The target was a DUF5655 domain-containing protein from Actinomycetes, and the sequence used may represent one domain of it. The site consisted of several strands, bordered by loops and a helical segment. All structures and binding effects described here were inferred by computation, not observed experimentally.

Target sequence: MDEGTGRSDTDVSPEEHFGGEPVAVGTWRAVHDVLAGLGPVQVRVSHSQVALRRASPRGAAVVYLWAPRRYLGARAAPVVVTVVLGRRDGSPRWKEVVHPSPRHWVHHLEVTDPAQVDAEVAAWLREAWGHAG

Starting minibinder, 79 residues: MKEKELEKKKEKLEKKLMKEIKELLEELKKEKAKGNKEKARDIKERIEDIVVNFSYVSKGEELKEAEKILNEVDEIMRQ

A model of the two together, with the target as the first chain:
């Protein structure tokens, strides 16, 4: 099912980006699996993060994953899942919620165990997917 | 890691990301002036992506500067 992954045009996979770190890799896979069930996903791996967008039609970013330990040291979270919604969600699970532009509320979730990508997170990802379209 | 060290690392990352955002804003202006719509769209998306990382480490005045840049990007794209 390779055409459904929406992998970026770079040679670097998300797993390579995270250096095989199990929490980050497991979290990436869990998030990707949720989105891939909704439609074609474009995955873009940059120097600092993995971004997932709707691939067809081309849409806004749905979610980002990045590894703050790379910049902030070993005591930082192993991975952050950042969900873009059209509303402020009030859950206490968010480490930080910011509103950098009128259409986008950015919700940062620190993840220490891939199991934290649970039904509630999946629901947020589905909402973000709809918002990005 | 001590709070002082963490704050310095956050500040260093913040400065790096803001520099990248500003460089991309200048490139956006150049590509828009050339009429390169697809390149301009890609640059806009790259700026938006970086602001997301920025918003994790930055608060207050620096985040407001990033928001101001996003508003400027939107204005440029509407031209």
């Amino acid at each position: 099912m390779d055409e459904g992954t929406g992998r970026s045009d770079t040679d670097v996979s998300p797993e390579e980006h995270f250096g095989g770190e199990p929490v980050a890799v497991g979290t990436w896979r869990a998030v990707h699996d949720v989105l891939a069930g909704l439609g074609p996903v474009q995955v873009r791996v940059s120097h600092s993060q993995v971004a997932l967008r709707r691939a067809s039609p081309r849409g806004a970013a749905v979610v980002y994953l990045w590894a703050p330990r790379r910049y902030l040291g070993a005591r930082a979270a192993p991975v952050v899942v950042t969900v873009v919604l059209g509303r402020r969600d009030g859950s206490p699970r968010w480490k930080e919620v910011v509103h950098p532009s009128p259409r986008h509320w950015v919700h940062h979730l620190e993840v220490t165990d891939p199991a934290q990508v649970d039904a509630e997170v999946a629901a947020w990802l589905r909402e973000a997917w709809g918002h990005a379209g | 890691m001590k709070e002082k060290e963490l704050e310095k690392k956050k500040e260093k990352l913040e400065k790096k990301l803001m520099k990248e955002i500003k460089e991309l804003l200048e490139e956006l202006k150049k590509e828009k002036a050339k009429g390169n719509k697809e390149k301009a769209r890609d640059i806009k998306e790259r700026i938006e992506d970086i602001v997301v990382n920025f918003s994790y480490v930055s608060k207050g005045e620096e985040l407001k500067e990033a928001e101001k840049i996003l508003n400027e990007v939107d204005e440029i794209m509407r031209q």

Helix 2 of the binder supplied most of the starting interface, setting D49, V52, N53, S55 and Y56 against a target surface that included Y64, W66 and H108. Helix 1 lay against target Y71 and L72, and helix 3 against target V98 and P100. Mutations always refer to the binder, and each variant was compared with its parent, the best design at that point.

With K10M/D49N/N53F applied, binding was expected to weaken. Binder D49 had formed a salt bridge with target R53 and a hydrogen bond with target Y64, and the neutral asparagine made neither. F53 exchanged hydrogen bonds to target S48 and Q49 for broader packing, while M10 stayed on target L72. The lost polar bonds plausibly mattered, although the binder also shifted and no mutation was isolated.

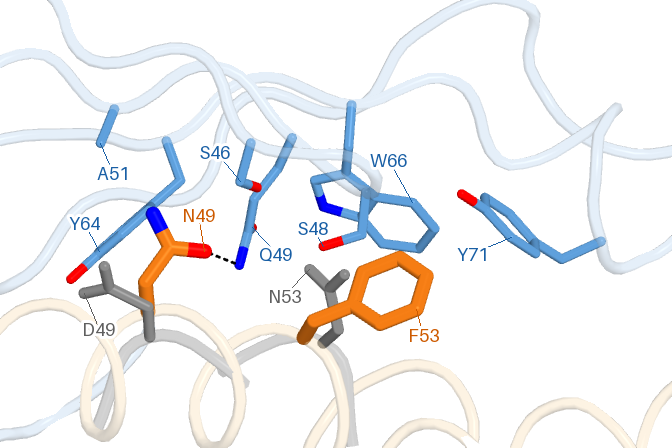
D49N and N53F near target Q49, Y64 and W66, with old side chains gray, new ones orange and target residues blue. In every panel, a dashed line is a polar contact in that particular model; some don't hold up in repeat predictions, and the text doesn't count them.

For K10R/L13I/D49E, predicted binding fell steeply. Glutamate preserved the charge at position 49 but lost the same bonds to target R53 and Y64, suggesting that side-chain length mattered too. On helix 1, R10 only grazed target L72, and I13 kept target Y71 but lost W66.

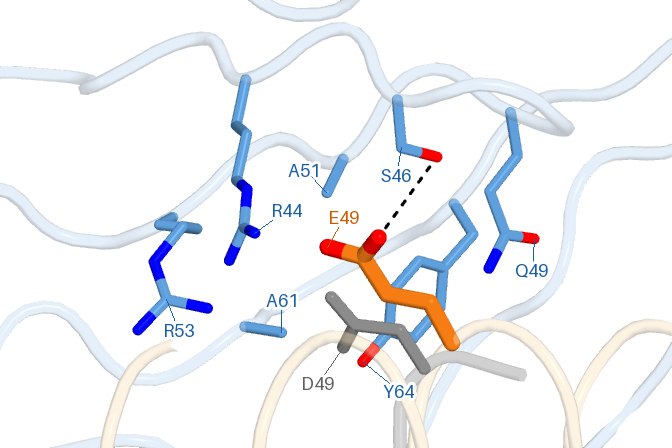
D49E with target Q49, R53 and Y64.

Relative to the parent, E38G/V52T/S55G probably bound far worse. G38 gave up a salt bridge to target R58, T52 lost contact with target T82, and G55 lost the hydrogen bond to target H108. Two glycines may also have destabilized helix 2, but these effects could not be separated.

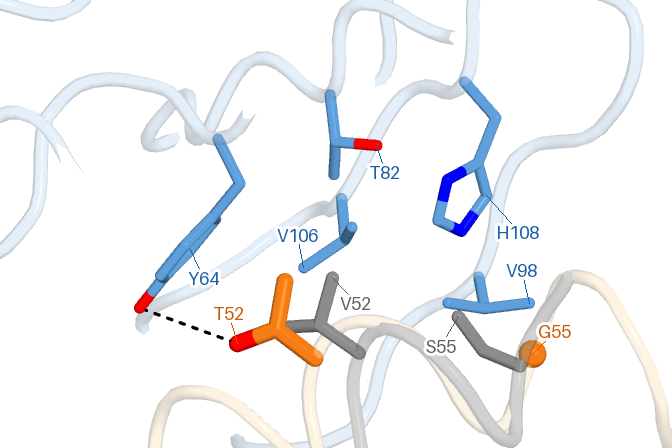
V52T and S55G with target Y64, T82, V98 and H108.

When L70R was introduced into helix 3, modelled binding weakened. Leucine had rested on the nonpolar ring of target P100, whereas arginine only brushed target S101 and H104. Binder L63 also left target V98, so helix 3 appeared to have lost useful hydrophobic packing.

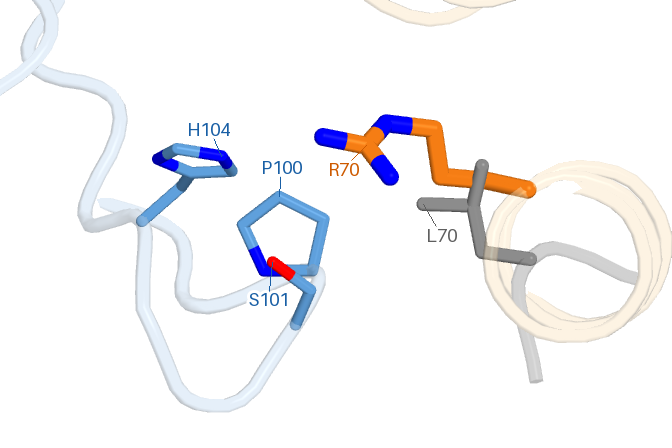
L70R with target P100, S101 and H104.

K16I/Y56K/K59Q moved predicted binding downward. Binder Y56 had sat among target W66, V80, H108 and E110, hydrogen-bonding to the last. Lysine kept only W66 of these and turned toward target S48, Q49 and Y71. Q59 reduced a salt bridge with target E96 to a hydrogen bond, and position 16 had little contact to lose. Vacating the tyrosine site was a likely contributor.

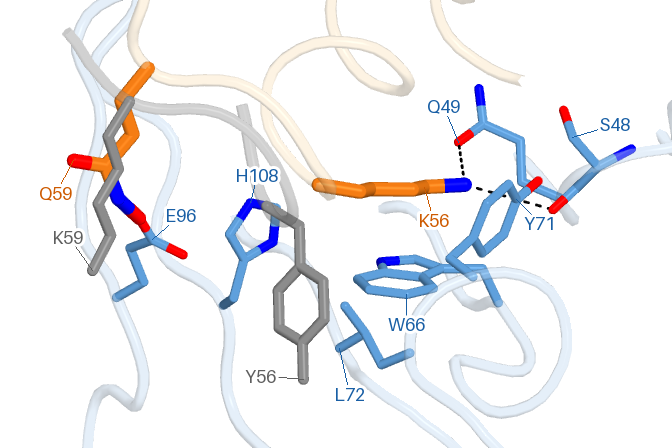
Y56K and K59Q with target S48, Q49, W66 and E96.

D49W was predicted to bind far worse than the parent. No reliable placement of the binder emerged, so new contacts could not be assigned. Presumably the bulky, uncharged indole could not replace a small carboxylate beside target R53 and Y64.

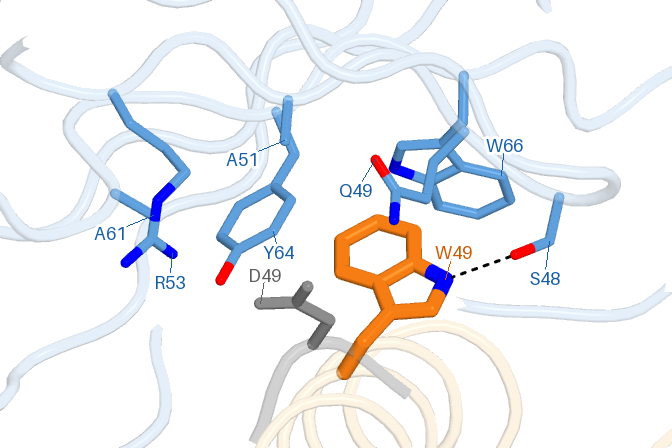
D49W with target Q49, R53, Y64 and W66.

With L6Y applied, binding was expected to strengthen. Leucine at this helix 1 position had touched only target L72; tyrosine kept that contact and reached R75 and A76 in the adjoining target loop. The larger ring probably helped by covering more surface. L6Y was carried forward in the new parent.

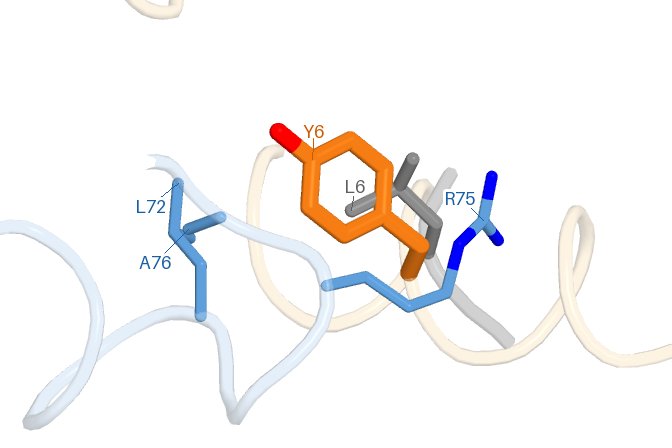
L6Y with target L72, R75 and A76.

For K2S/E3L/N53L, the predicted direction of binding was upward. S2 lost a backbone hydrogen bond to target R75, but L3 packed against that arginine, and binder M1 settled onto target L72, G73 and R75. L53 shed the hydrogen bonds to target S48 and Q49 while staying on W66, a reasonable partner for a nonpolar side chain. Either region could have supplied the gain, and all three mutations joined L6Y in the parent.

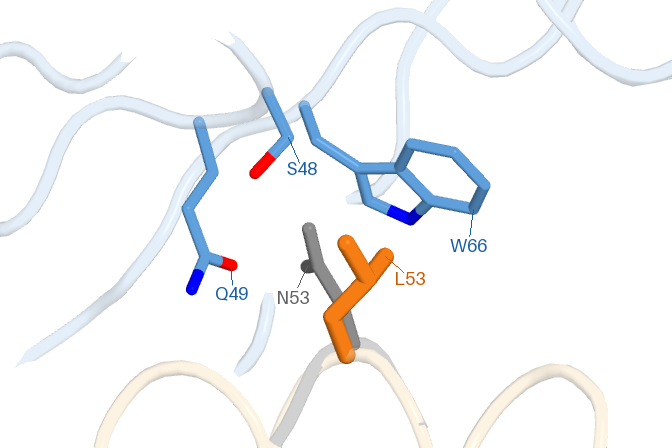
N53L with target S48, Q49 and W66.

Relative to this parent, L13F probably bound about equally well. Phenylalanine retained the packing on target W66 and Y71 and added target T5 and L72. The contacts did not explain why the extra coverage brought no benefit.

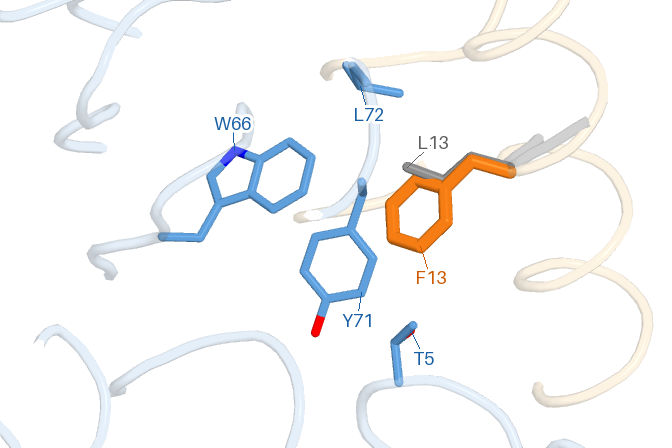
L13F with target T5, W66, Y71 and L72.

When K9N was introduced, modelled binding stayed much the same. Asparagine still touched target L72 and added a hydrogen bond to its backbone. Elsewhere, binder E38 and E45 lost their salt bridges to target R58, so the changes either offset one another or counted for little.

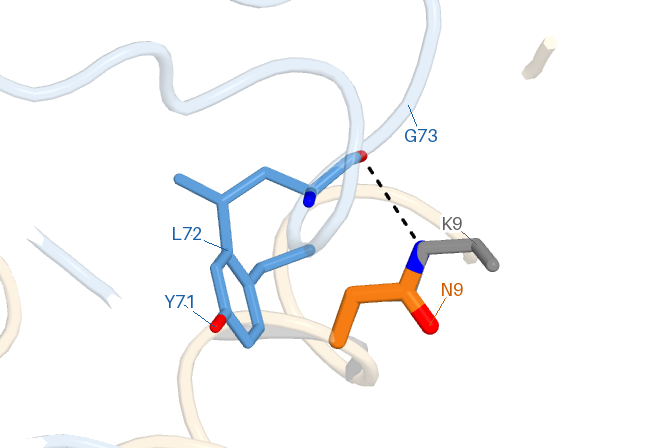
K9N with target Y71, L72 and G73.

M1Q moved predicted binding in neither direction. The N-terminal methionine had packed on target L72, G73 and R75; glutamine kept the latter two contacts and hydrogen-bonded to the target backbone at L72, A74 and R75. This stretch seemed to accept polar and nonpolar partners alike, although some distant contacts with target R7 and R58 lapsed.

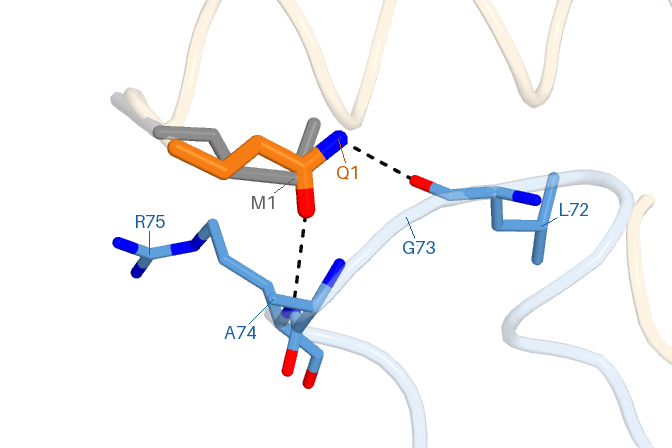
M1Q with target L72, G73, A74 and R75.

V52A was predicted to bind about as well as the parent. Alanine remained against target Y64 but no longer reached T82 or V106, while binder E67 regained contact with target P100. Despite its central location, the full bulk of valine appeared dispensable.

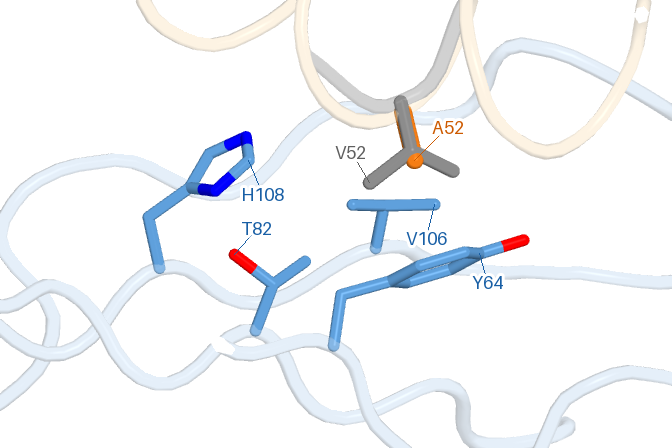
V52A with target Y64, T82 and V106.

With L13M/E20V/E48L applied, binding was expected to persist essentially unchanged. M13 lost target W66, V20 added target T5 to the existing contact with R7, and L48 reached target H104. The new peripheral packing may have been balanced by the losses, which included the salt bridge from binder E38 to target R58.

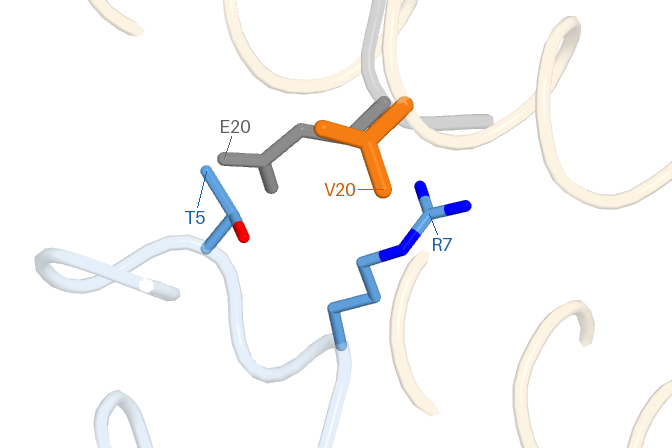
E20V with target T5 and R7.

For D49Y, predicted binding dropped sharply. Tyrosine kept the backbone hydrogen bond to target Q49, packed on target A51 and Y64, and hydrogen-bonded to target R44. These contacts apparently could not replace the aspartate's salt bridge to target R53 and hydrogen bond to Y64. Binder L13 also slipped off target W66.

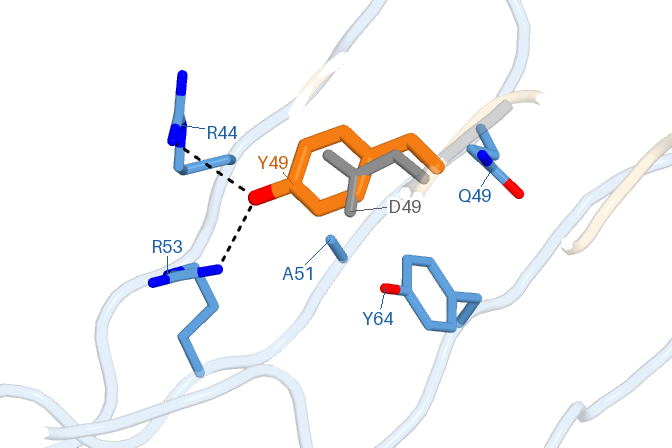
D49Y with target R44, A51, R53 and Y64.

Compared with the parent, E67K had about the same computed affinity. Glutamate on helix 3 had scarcely reached target P100, whereas lysine lay against it and hydrogen-bonded to the backbone of target H99. Tolerance of the charge reversal suggested that this position contributed little.

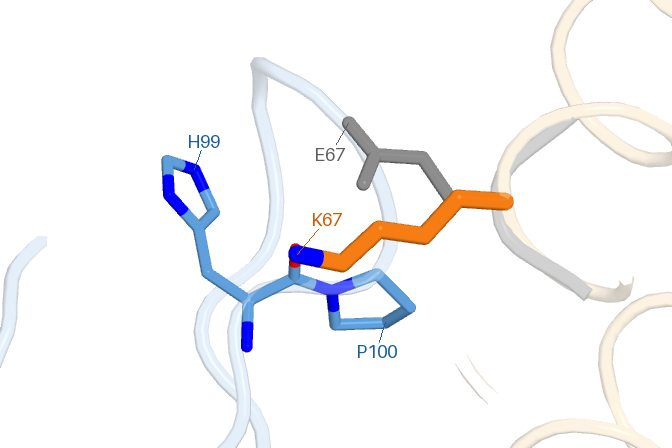
E67K with target H99 and P100.

When K9F/D42N/Y56W was introduced, modelled binding weakened greatly. W56 lost target V80 and E110 and hydrogen-bonded to target E96 instead, while N42 reduced a salt bridge with target R44 to a hydrogen bond. F9 gained target Y71, but the binder shifted, and its M1 and L3 left target R75. Tryptophan may have fitted the tyrosine site poorly, although it was not tested alone.

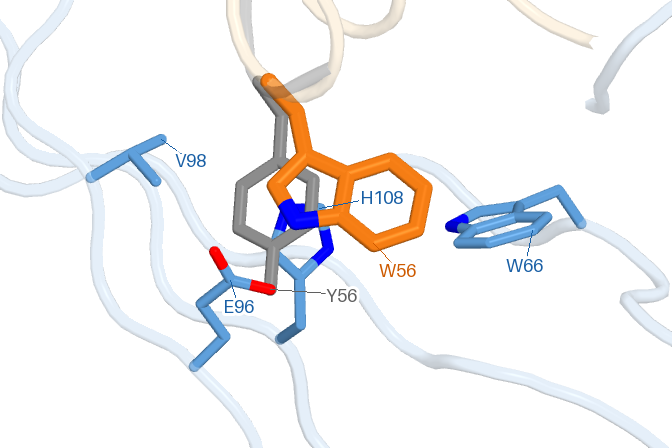
Y56W with target W66, E96 and H108, the old binder superimposed on the new pose.

S55H/Y56H/E67W sent predicted binding strongly downward. H55 lost the serine's hydrogen bond to target H108, and H56 kept target W66, V80 and H108 but no longer reached E110. W67 packed on target P100, while binder M1 lost its contacts. The two missing hydrogen bonds offered a plausible explanation, without identifying a single responsible mutation.

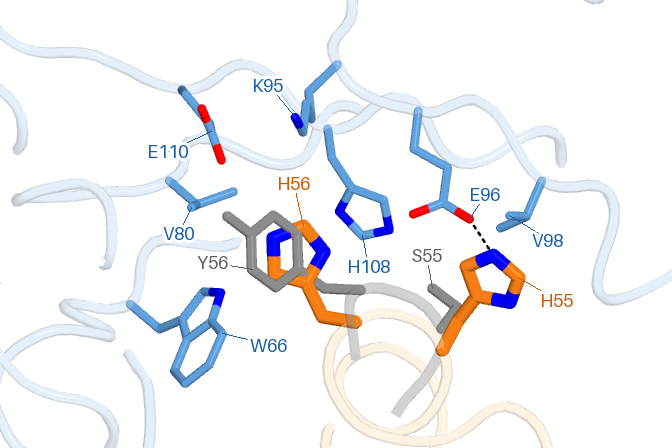
S55H and Y56H with target W66, E96, H108 and E110.

The best design overall carried K2S/E3L/L6Y/N53L. It was predicted to bind far better than the starting design, and its interface was modelled with confidence.

Final sequence: MSLKEYEKKKEKLEKKLMKEIKELLEELKKEKAKGNKEKARDIKERIEDIVVLFSYVSKGEELKEAEKILNEVDEIMRQ

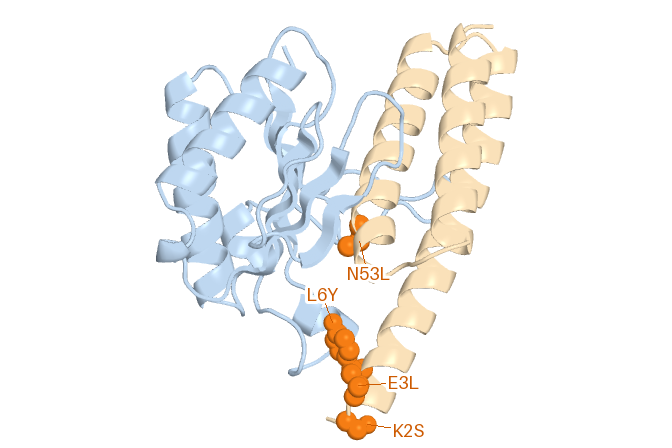
The final complex, with the target pale blue, the binder pale orange and the side chains changed from the start as orange spheres.

Taken together, the predictions favored two anchors on binder helix 2. Position 49 called for aspartate, a short acid able to engage target R53 and Y64; every variant that replaced it fared worse, including two single mutants. Position 56 appeared to need tyrosine, with its ring among target W66, V80 and H108 and its hydroxyl reaching E110. A small hydrogen-bonding serine at position 55 suited target H108, although the evidence for both 55 and 56 came only from combined mutations.

Around this core, the predictions favored packing: binder Y6 across target L72, R75 and A76, binder L70 on target P100 and, as a set introduced with S2, binder L3 on target R75 and L53 on target W66. Binder positions 1, 9, 13, 52 and 67 each tolerated a single substitution, and added contacts alone did not ensure a gain. The predictions argued against lengthening, enlarging or neutralizing binder D49, giving up the hydrogen bonds to target H108 and E110, or placing arginine at binder position 70.